# Antibody mutations at the surface of a Desulfuromonas response regulator

The target is a two-component system response regulator from Desulfuromonas sp., possibly one domain of the full protein.

Target sequence: MERSRWPGMVRQLMAKTVLVVDDSASTRQTVTFVLGRSGYSVVAAIDGIDALRKIAEEPIDLIVTEVNMPNLSGVDFVEEVRKSEGCVDIPVIVLTIENDQKVRKRMKQLDCADWLEKPLKTESLLSSVESALANSGGKH

The binder is an antibody Fv with a heavy chain (HC) and a light chain (LC).

Starting sequences: VH: QVQLQQSDAELVKPGASVKISCKASGYLVEYYDMHWVKQKPEQGLEWIGYISLHYGDTKYNEKFKGKATLTADKSSSTAYMQLNSLTSEDSAVYFCKMNSSEYWGQGTTLTVSS VL: DIVMTQSQKFMSTSLGNRVSVTCKASQNVNDKVAWFQQKPGQSPKTLIYSADYRLSGVPDRFTGSGSGTDFTLTINNVQSEDLAEYFCQQHNSYPYTFGGGTKLEIK

Modelled complex:
Amino acid sequence: MERSRWPGMVRQLMAKTVLVVDDSASTRQTVTFVLGRSGYSVVAAIDGIDALRKIAEEPIDLIVTEVNMPNLSGVDFVEEVRKSEGCVDIPVIVLTIENDQKVRKRMKQLDCADWLEKPLKTESLLSSVESALANSGGKH
Amino acid sequence: QVQLQQSDAELVKPGASVKISCKASGYLVEYYDMHWVKQKPEQGLEWIGYISLHYGDTKYNEKFKGKATLTADKSSSTAYMQLNSLTSEDSAVYFCKMNSSEYWGQGTTLTVSS
Amino acid sequence: DIVMTQSQKFMSTSLGNRVSVTCKASQNVNDKVAWFQQKPGQSPKTLIYSADYRLSGVPDRFTGSGSGTDFTLTINNVQSEDLAEYFCQQHNSYPYTFGGGTKLEIK
């Protein structure tokens, strides 16, 4: 009885979940703080492999990822996300110190919604997340 | 379940070479960097280097350059470490480990004895 | 090379207590410190990566903290299976380097 009232409304009332993928503890903590204050739920991963496991474990509404990480790089991680039919449309925001134009072009080809440079600017992150979620939500 | 299976213990003479293997099996293992670590009895741990199973690149501790050579077979997710010009100082337990994970091999004991 | 110092070689405690294992780097290693557990006769097991990230399957009574040069592994509610040696490692700069270890005894 209580469960039938909640399924769809619970999803609408629950915070959007953002996955932050970065091997830096300070970046994971900062993104969690900034987005958490704005009402997002934040899940953290330390590299692309850890991120793939997290995506398999729970629904993720948006990804914020570094490019240069140990094991699986951010580019190859996003390639794997785009291959998965359950995950192919998750908006991806890149947050990195990387400046290579070939990498930036590749991420745009993988349909990344934005490219943010470190050091992190709170307003840029919030605006980018808000915009990316608004565009993906229109596919209902 | 991720598992790292190393080759058996080796007893060798000074001046010989040995090749230790580490086979990774399980979900997503092909994407890991495989690290190698030396442990002498009642002593600390020393990092030797790594090889990426996915990209094939390597990095060595300068102390082990010339002593150790890291290779991999990507199709079998197997890493190899060759140790050359063995001396008694090379007697130790050698571990492989996957970086940023809890998984370590069982260790391979190398004994260099005249 | 960056020296990792674990000043306490031995620690003794009782079941249920809280213990802290410390590790000091000779220079800034940012957040790049891992913690390992090695039980007698066994391979090491990684507990914590990047200062505070607890790996899958590690009990939540293990917590990592610190940044810069000073790092701590805290074990809450110590259990009998926590009898082990604990090592830190910096993974900030090559070559990666380990602390000398801290042996935890349980009375």

The site spans helices, loops and a short strand segment, mainly around target residues 23–29, 44–56 and 70–80. Numbering is sequential along each chain, and residues without an HC or LC label belong to the target. All structures and binding effects described here are computed, not measured. Each round mutates the parent sequence, the best design so far, which changes only where stated.

## Round 1: HC S to R at position 100; LC K to T at 32 and S to P at 50

This binder is predicted to be a far weaker hit than the parent sequence. In the parent, HC S100 (CDR-H3) hydrogen-bonds to D47 and N71. LC K32 (CDR-L1) forms a salt bridge with D23, whose backbone also bonds to LC S50 (CDR-L2). The variant has no reliable pose. Losing the D23 contacts may contribute, but the mutations cannot be separated.

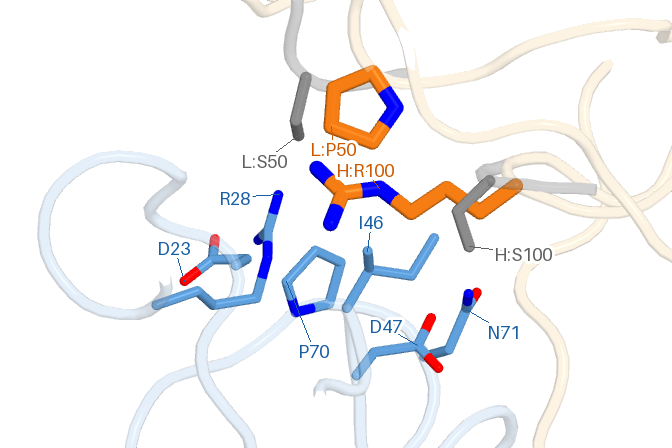
HC S to R at 100 and LC S to P at 50 near D23, D47 and N71, with old side chains gray, new ones orange and target residues blue. Only one of the repeated predictions is pictured each time, with dashes for its possible hydrogen bonds; the text goes by what most predictions agree on, which may be fewer bonds.

## Round 2: Y to F at HC positions 31 and 32 and LC position 53

These mutations severely compromise predicted affinity. In CDR-H1, HC Y31 lies against I49, L72 and E80 and hydrogen-bonds to E80, while HC Y32 contacts I49 and N71. LC Y53 (CDR-L2) bonds to D50 and K54. Phenylalanine keeps each ring but lacks the hydroxyl. With no dependable model of the complex, which loss matters is unclear.

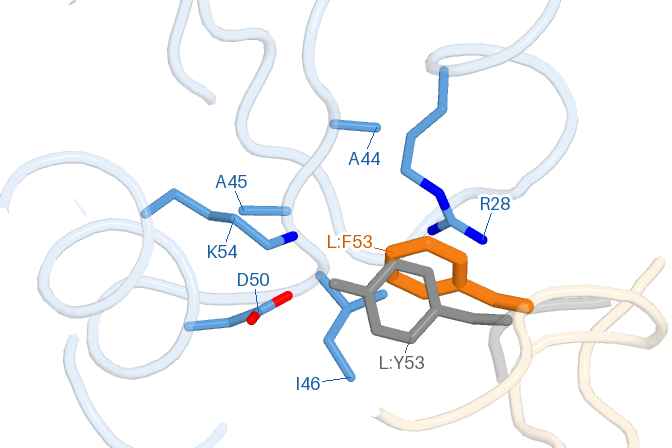
LC Y to F at 53, overlaid on the parent pose near I46, D50 and K54.

## Round 3: LC D to F at position 31

Put simply, this mutation makes the modelled binder stick much less tightly. LC D31 (CDR-L1) rests against A25 and hydrogen-bonds to the S26 backbone. The variant yields no trustworthy pose, possibly because a bulky ring neither fits there nor accepts that bond.

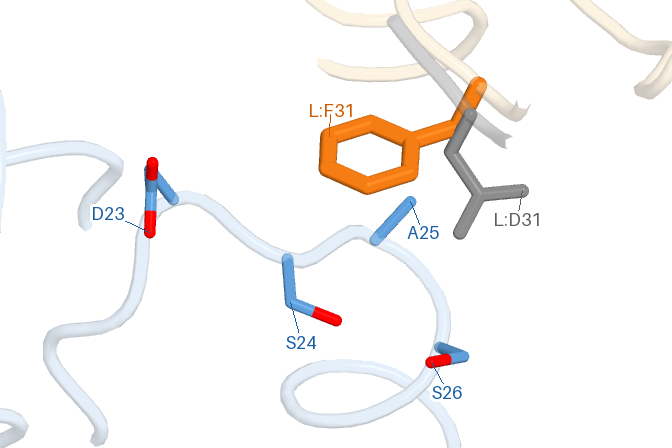
LC D to F at 31 beside S24, A25 and S26.

## Round 4: HC Y to E at position 31; LC S to D at 50 and L to F at 55

The computed call is far worse. HC E31 would replace an aromatic contact with negative charge near E80, and LC D50 would add another near D23. LC L55 (CDR-L2) only grazes I46 in the parent. Repulsion is plausible, but the variant's placement is too uncertain to confirm it.

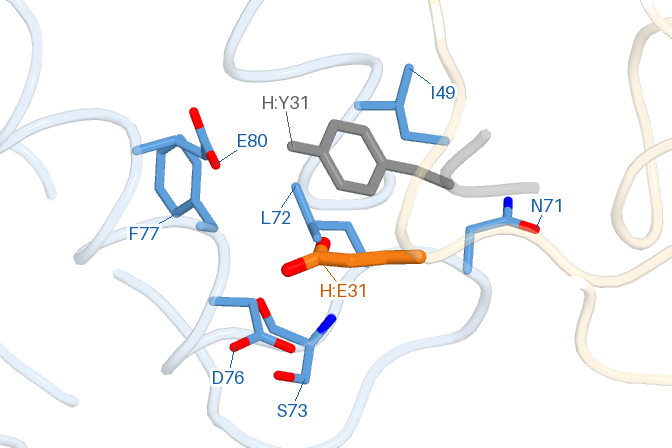
HC Y to E at 31, overlaid on the parent pose near I49, L72 and E80.

## Round 5: HC Y to K at position 55 and S to W at 100; LC D to S at 52

Should the binder carry these mutations, its affinity is expected to fall sharply. HC Y55 (CDR-H2) contacts and hydrogen-bonds to D76, while LC D52 (CDR-L2) pairs with R28 and bonds to Q29. Serine cannot keep that salt bridge, and tryptophan may crowd D47 and N71. No credible pose emerges to distinguish these causes.

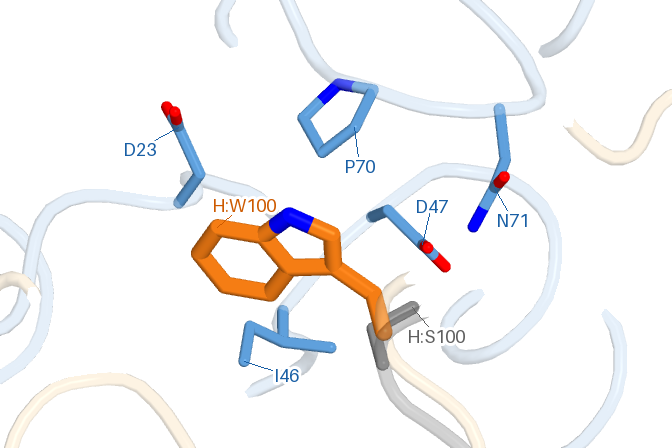
HC S to W at 100 near I46, D47 and N71.

## Round 6: HC Y to I at position 32 and Y to L at 55; LC Y to M at 53

Against the target, this form is predicted to perform far worse than the parent sequence. The replacements are hydrophobic but lack the rings and hydroxyls that meet I49, D76, D50 and K54. The complex cannot be modelled reliably, suggesting that hydrophobicity alone is insufficient at one or more of these positions.

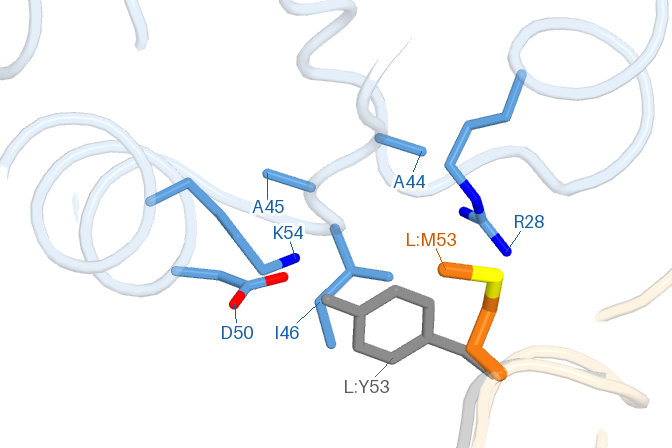
LC Y to M at 53, overlaid on the parent pose near I46, D50 and K54.

## Round 7: HC S to N at position 100

The binder with this mutation is a stronger predicted hit than the parent sequence. Asparagine keeps the hydrogen bond to D47, gives up the one to N71 and gains contact with I46. A modestly larger polar group appears to fill this space better. The variant becomes the parent sequence.

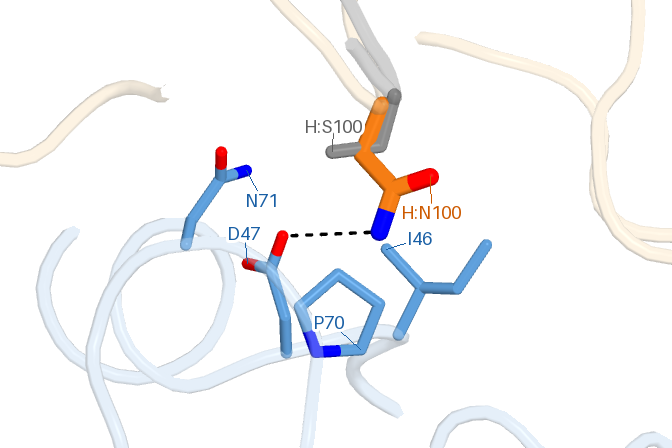
HC S to N at 100 beside I46, D47 and N71.

## Round 8: HC N to Q at position 99; LC S to E at 50 and Y to D at 53

These mutations greatly compromise computed affinity. HC Q99 (CDR-H3) keeps the backbone bond to N71 and adds packing against P70 and N71. LC E50 bonds to the backbone of A25 instead of D23.

In the current parent, LC Y53 lies against R28, A45, I46 and D50 and bonds to D50, K54 and the A44 backbone. Aspartate trades all this for a salt bridge with R28, probably a poor exchange, although it is not isolated here. HC Y27 also loses contact with R53.

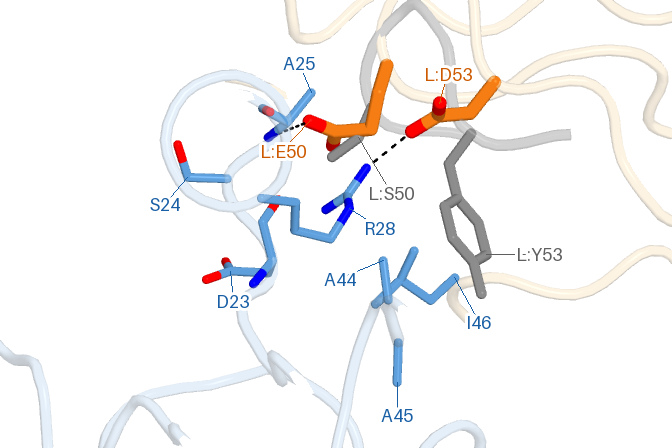
LC Y to D at 53 and S to E at 50 near D23, A25 and R28.

## Round 9: HC Y to K at position 31 and Y to P at 32; LC Y to V at 53

Put simply, the binder is expected to stick far less tightly. The mutations remove aromatic rings facing I49, L72 and I46, along with the hydrogen bond HC Y32 now makes to R53. Proline may also distort CDR-H1. The pose is unresolved, so no single cause can be assigned.

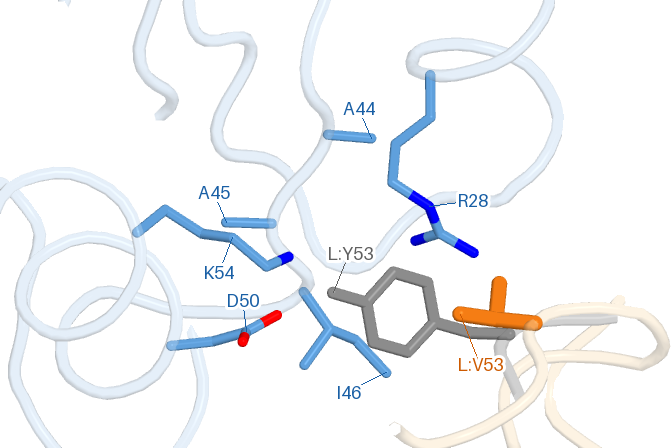
LC Y to V at 53, overlaid on the parent pose near A45, I46 and D50.

## Round 10: HC Y to N at position 31

The predicted call is much worse. Asparagine can hydrogen-bond but is probably too small and polar to cover I49, L72 and E80 as tyrosine does. No convincing pose remains, consistent with the earlier variants carrying glutamate or lysine here.

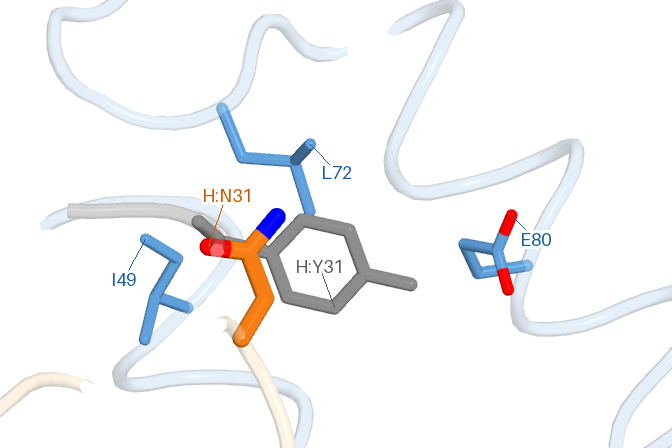
HC Y to N at 31 beside I49, L72 and E80.

## Round 11: HC Y to W at position 27, Y to F at 31 and M to I at 34

With these CDR-H1 mutations, affinity is expected to rise. HC W27 keeps its packing and backbone bond with R53 and also reaches A56. HC F31 still covers I49, L72 and E80 without the E80 hydrogen bond. Neither residue at HC 34 contacts the target consistently.

The gain cannot be apportioned, but the hydroxyl at HC 31 appears dispensable, which points toward the other tyrosines in round 2. All three mutations enter the parent sequence.

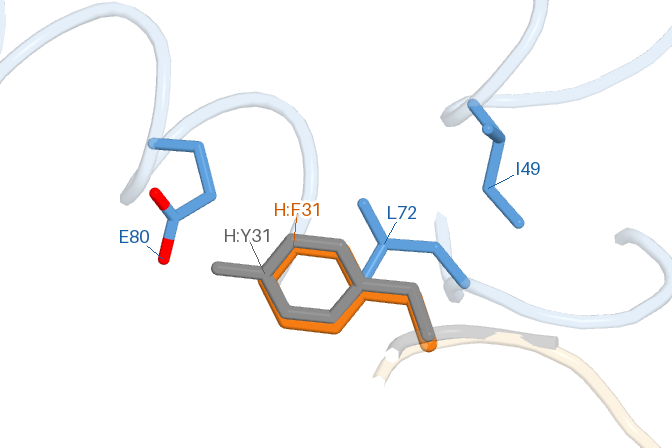
HC Y to F at 31 beside I49, L72 and E80.

## Round 12: HC Y to H at position 55

This form performs worse than the parent sequence in the prediction. HC Y55 rests against D76 and hydrogen-bonds to it and to both the side chain and backbone of S73. Histidine only brushes D76, probably because it lacks the reach.

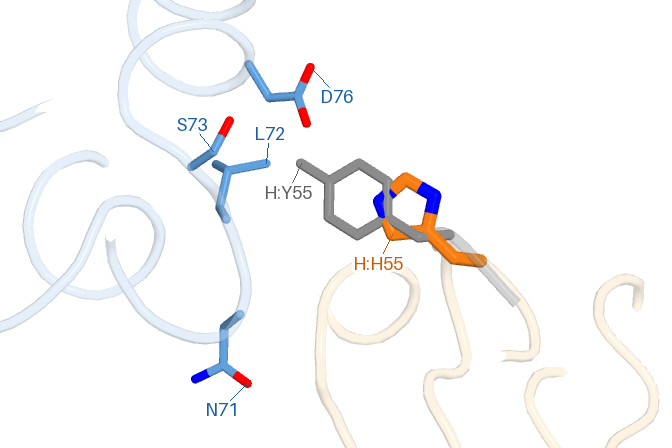
HC Y to H at 55 near S73 and D76.

## Round 13: HC D to Q at position 33, H to Y at 54 and N to H at 99

This binder is predicted to be a stronger hit than the parent sequence. HC Q33 (CDR-H1) and HC H99 retain their backbone bonds to N71, and HC H99 gains contact with P70 as HC N100 loses it. HC 54 (CDR-H2) stays peripheral, near D76. Elsewhere, HC L28 gains packing against R53, and LC K32 against D23. These modest shifts do not single out a cause. All three mutations are carried forward.

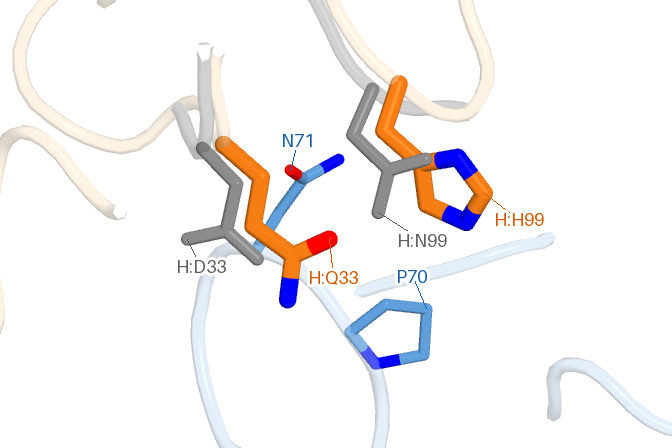
HC N to H at 99 and D to Q at 33 beside P70 and N71.

## Round 14: HC L to W at position 28, Q to T at 33 and Y to W at 54

These mutations heavily compromise modelled affinity. HC L28 (CDR-H1) sits against I49, L52 and R53, where tryptophan may be too large. HC Q33 binds N71 through its backbone, and HC Y54 hardly meets D76. Without a reliable pose, crowding remains a conjecture.

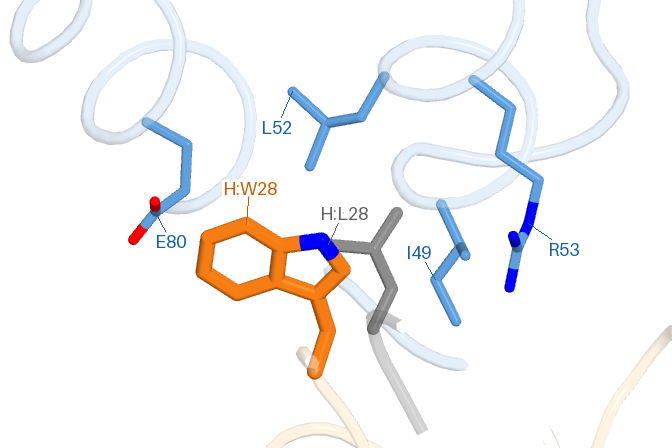
HC L to W at 28, overlaid on the parent pose near I49, L52 and R53.

## Round 15: HC L to Q at position 28

Put simply, the binder is predicted to stick about as tightly as before. Glutamine only skims I49 and L52, but HC W27 and HC F31 now contact L52, and HC Y54 reaches L72, which may compensate. The parent sequence keeps leucine.

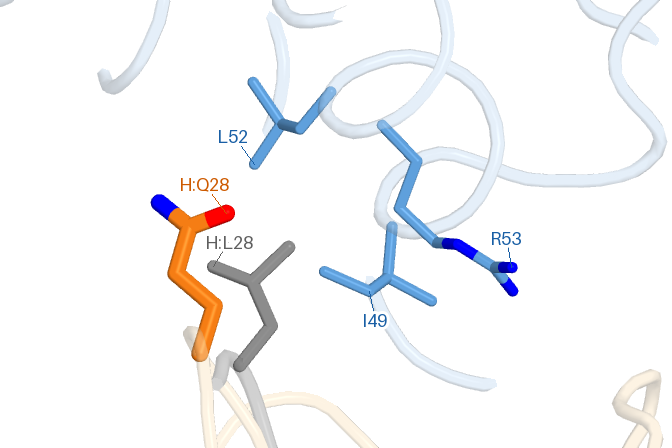
HC L to Q at 28 beside I49, L52 and R53.

## Round 16: LC Y to E at position 53

The computed call is worse. Glutamate contacts R28 and I46 and forms a salt bridge with R28, but loses the bonds to A44, D50 and K54. LC K32 and LC S50 also lose some contact with D23. Tyrosine's combination of ring and hydroxyl seems to outweigh an added charge pair.

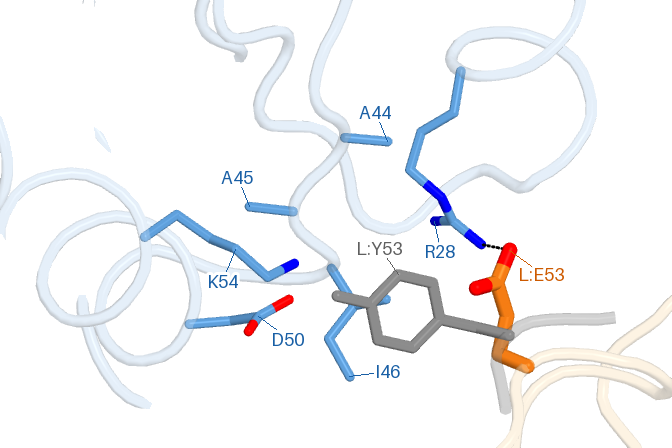
LC Y to E at 53 near R28, I46, D50 and K54.

## The final design and what the target favors

The best design comes from round 13 and is predicted to bind far better than the start, with a confidently modelled interface. It carries HC W27, F31, Q33, I34, Y54, H99 and N100, with the LC unchanged.

Final sequences: VH: QVQLQQSDAELVKPGASVKISCKASGWLVEFYQIHWVKQKPEQGLEWIGYISLYYGDTKYNEKFKGKATLTADKSSSTAYMQLNSLTSEDSAVYFCKMHNSEYWGQGTTLTVSS VL: DIVMTQSQKFMSTSLGNRVSVTCKASQNVNDKVAWFQQKPGQSPKTLIYSADYRLSGVPDRFTGSGSGTDFTLTINNVQSEDLAEYFCQQHNSYPYTFGGGTKLEIK

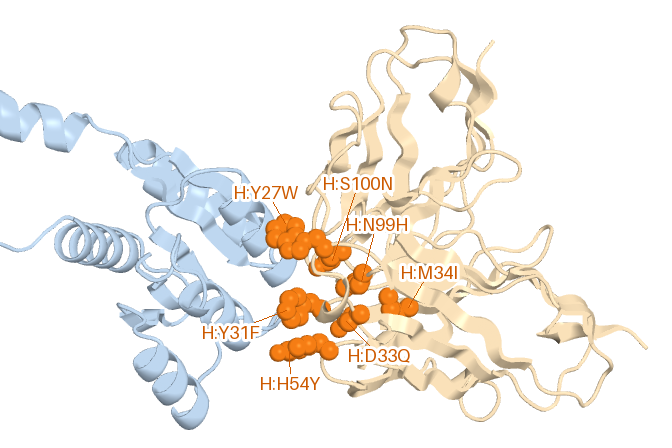
The final complex, with the target pale blue, the binder pale orange and side chains that differ from the start as orange spheres.

The predictions favor an aromatic ring at HC 31 over I49 and L72, and tyrosines at HC 55 and LC 53, which both pack and hydrogen-bond. They also favor a compact amide at HC 100, beside I46 and D47, and a small polar residue at LC 31, beside A25 and S26.

Less directly, they support HC W27 and HC Y32 at R53, backbone bonds from HC 33 and HC 99 to N71, LC K32 and LC S50 at D23, and LC D52 at R28. HC 28 accepts leucine or glutamine.

The predictions disfavor a phenyl ring at LC 31, a small polar residue at HC 31, histidine at HC 55 and an acid at LC 53. Very large residues at HC 28 or HC 100 also warrant caution, although they were tested only alongside other mutations.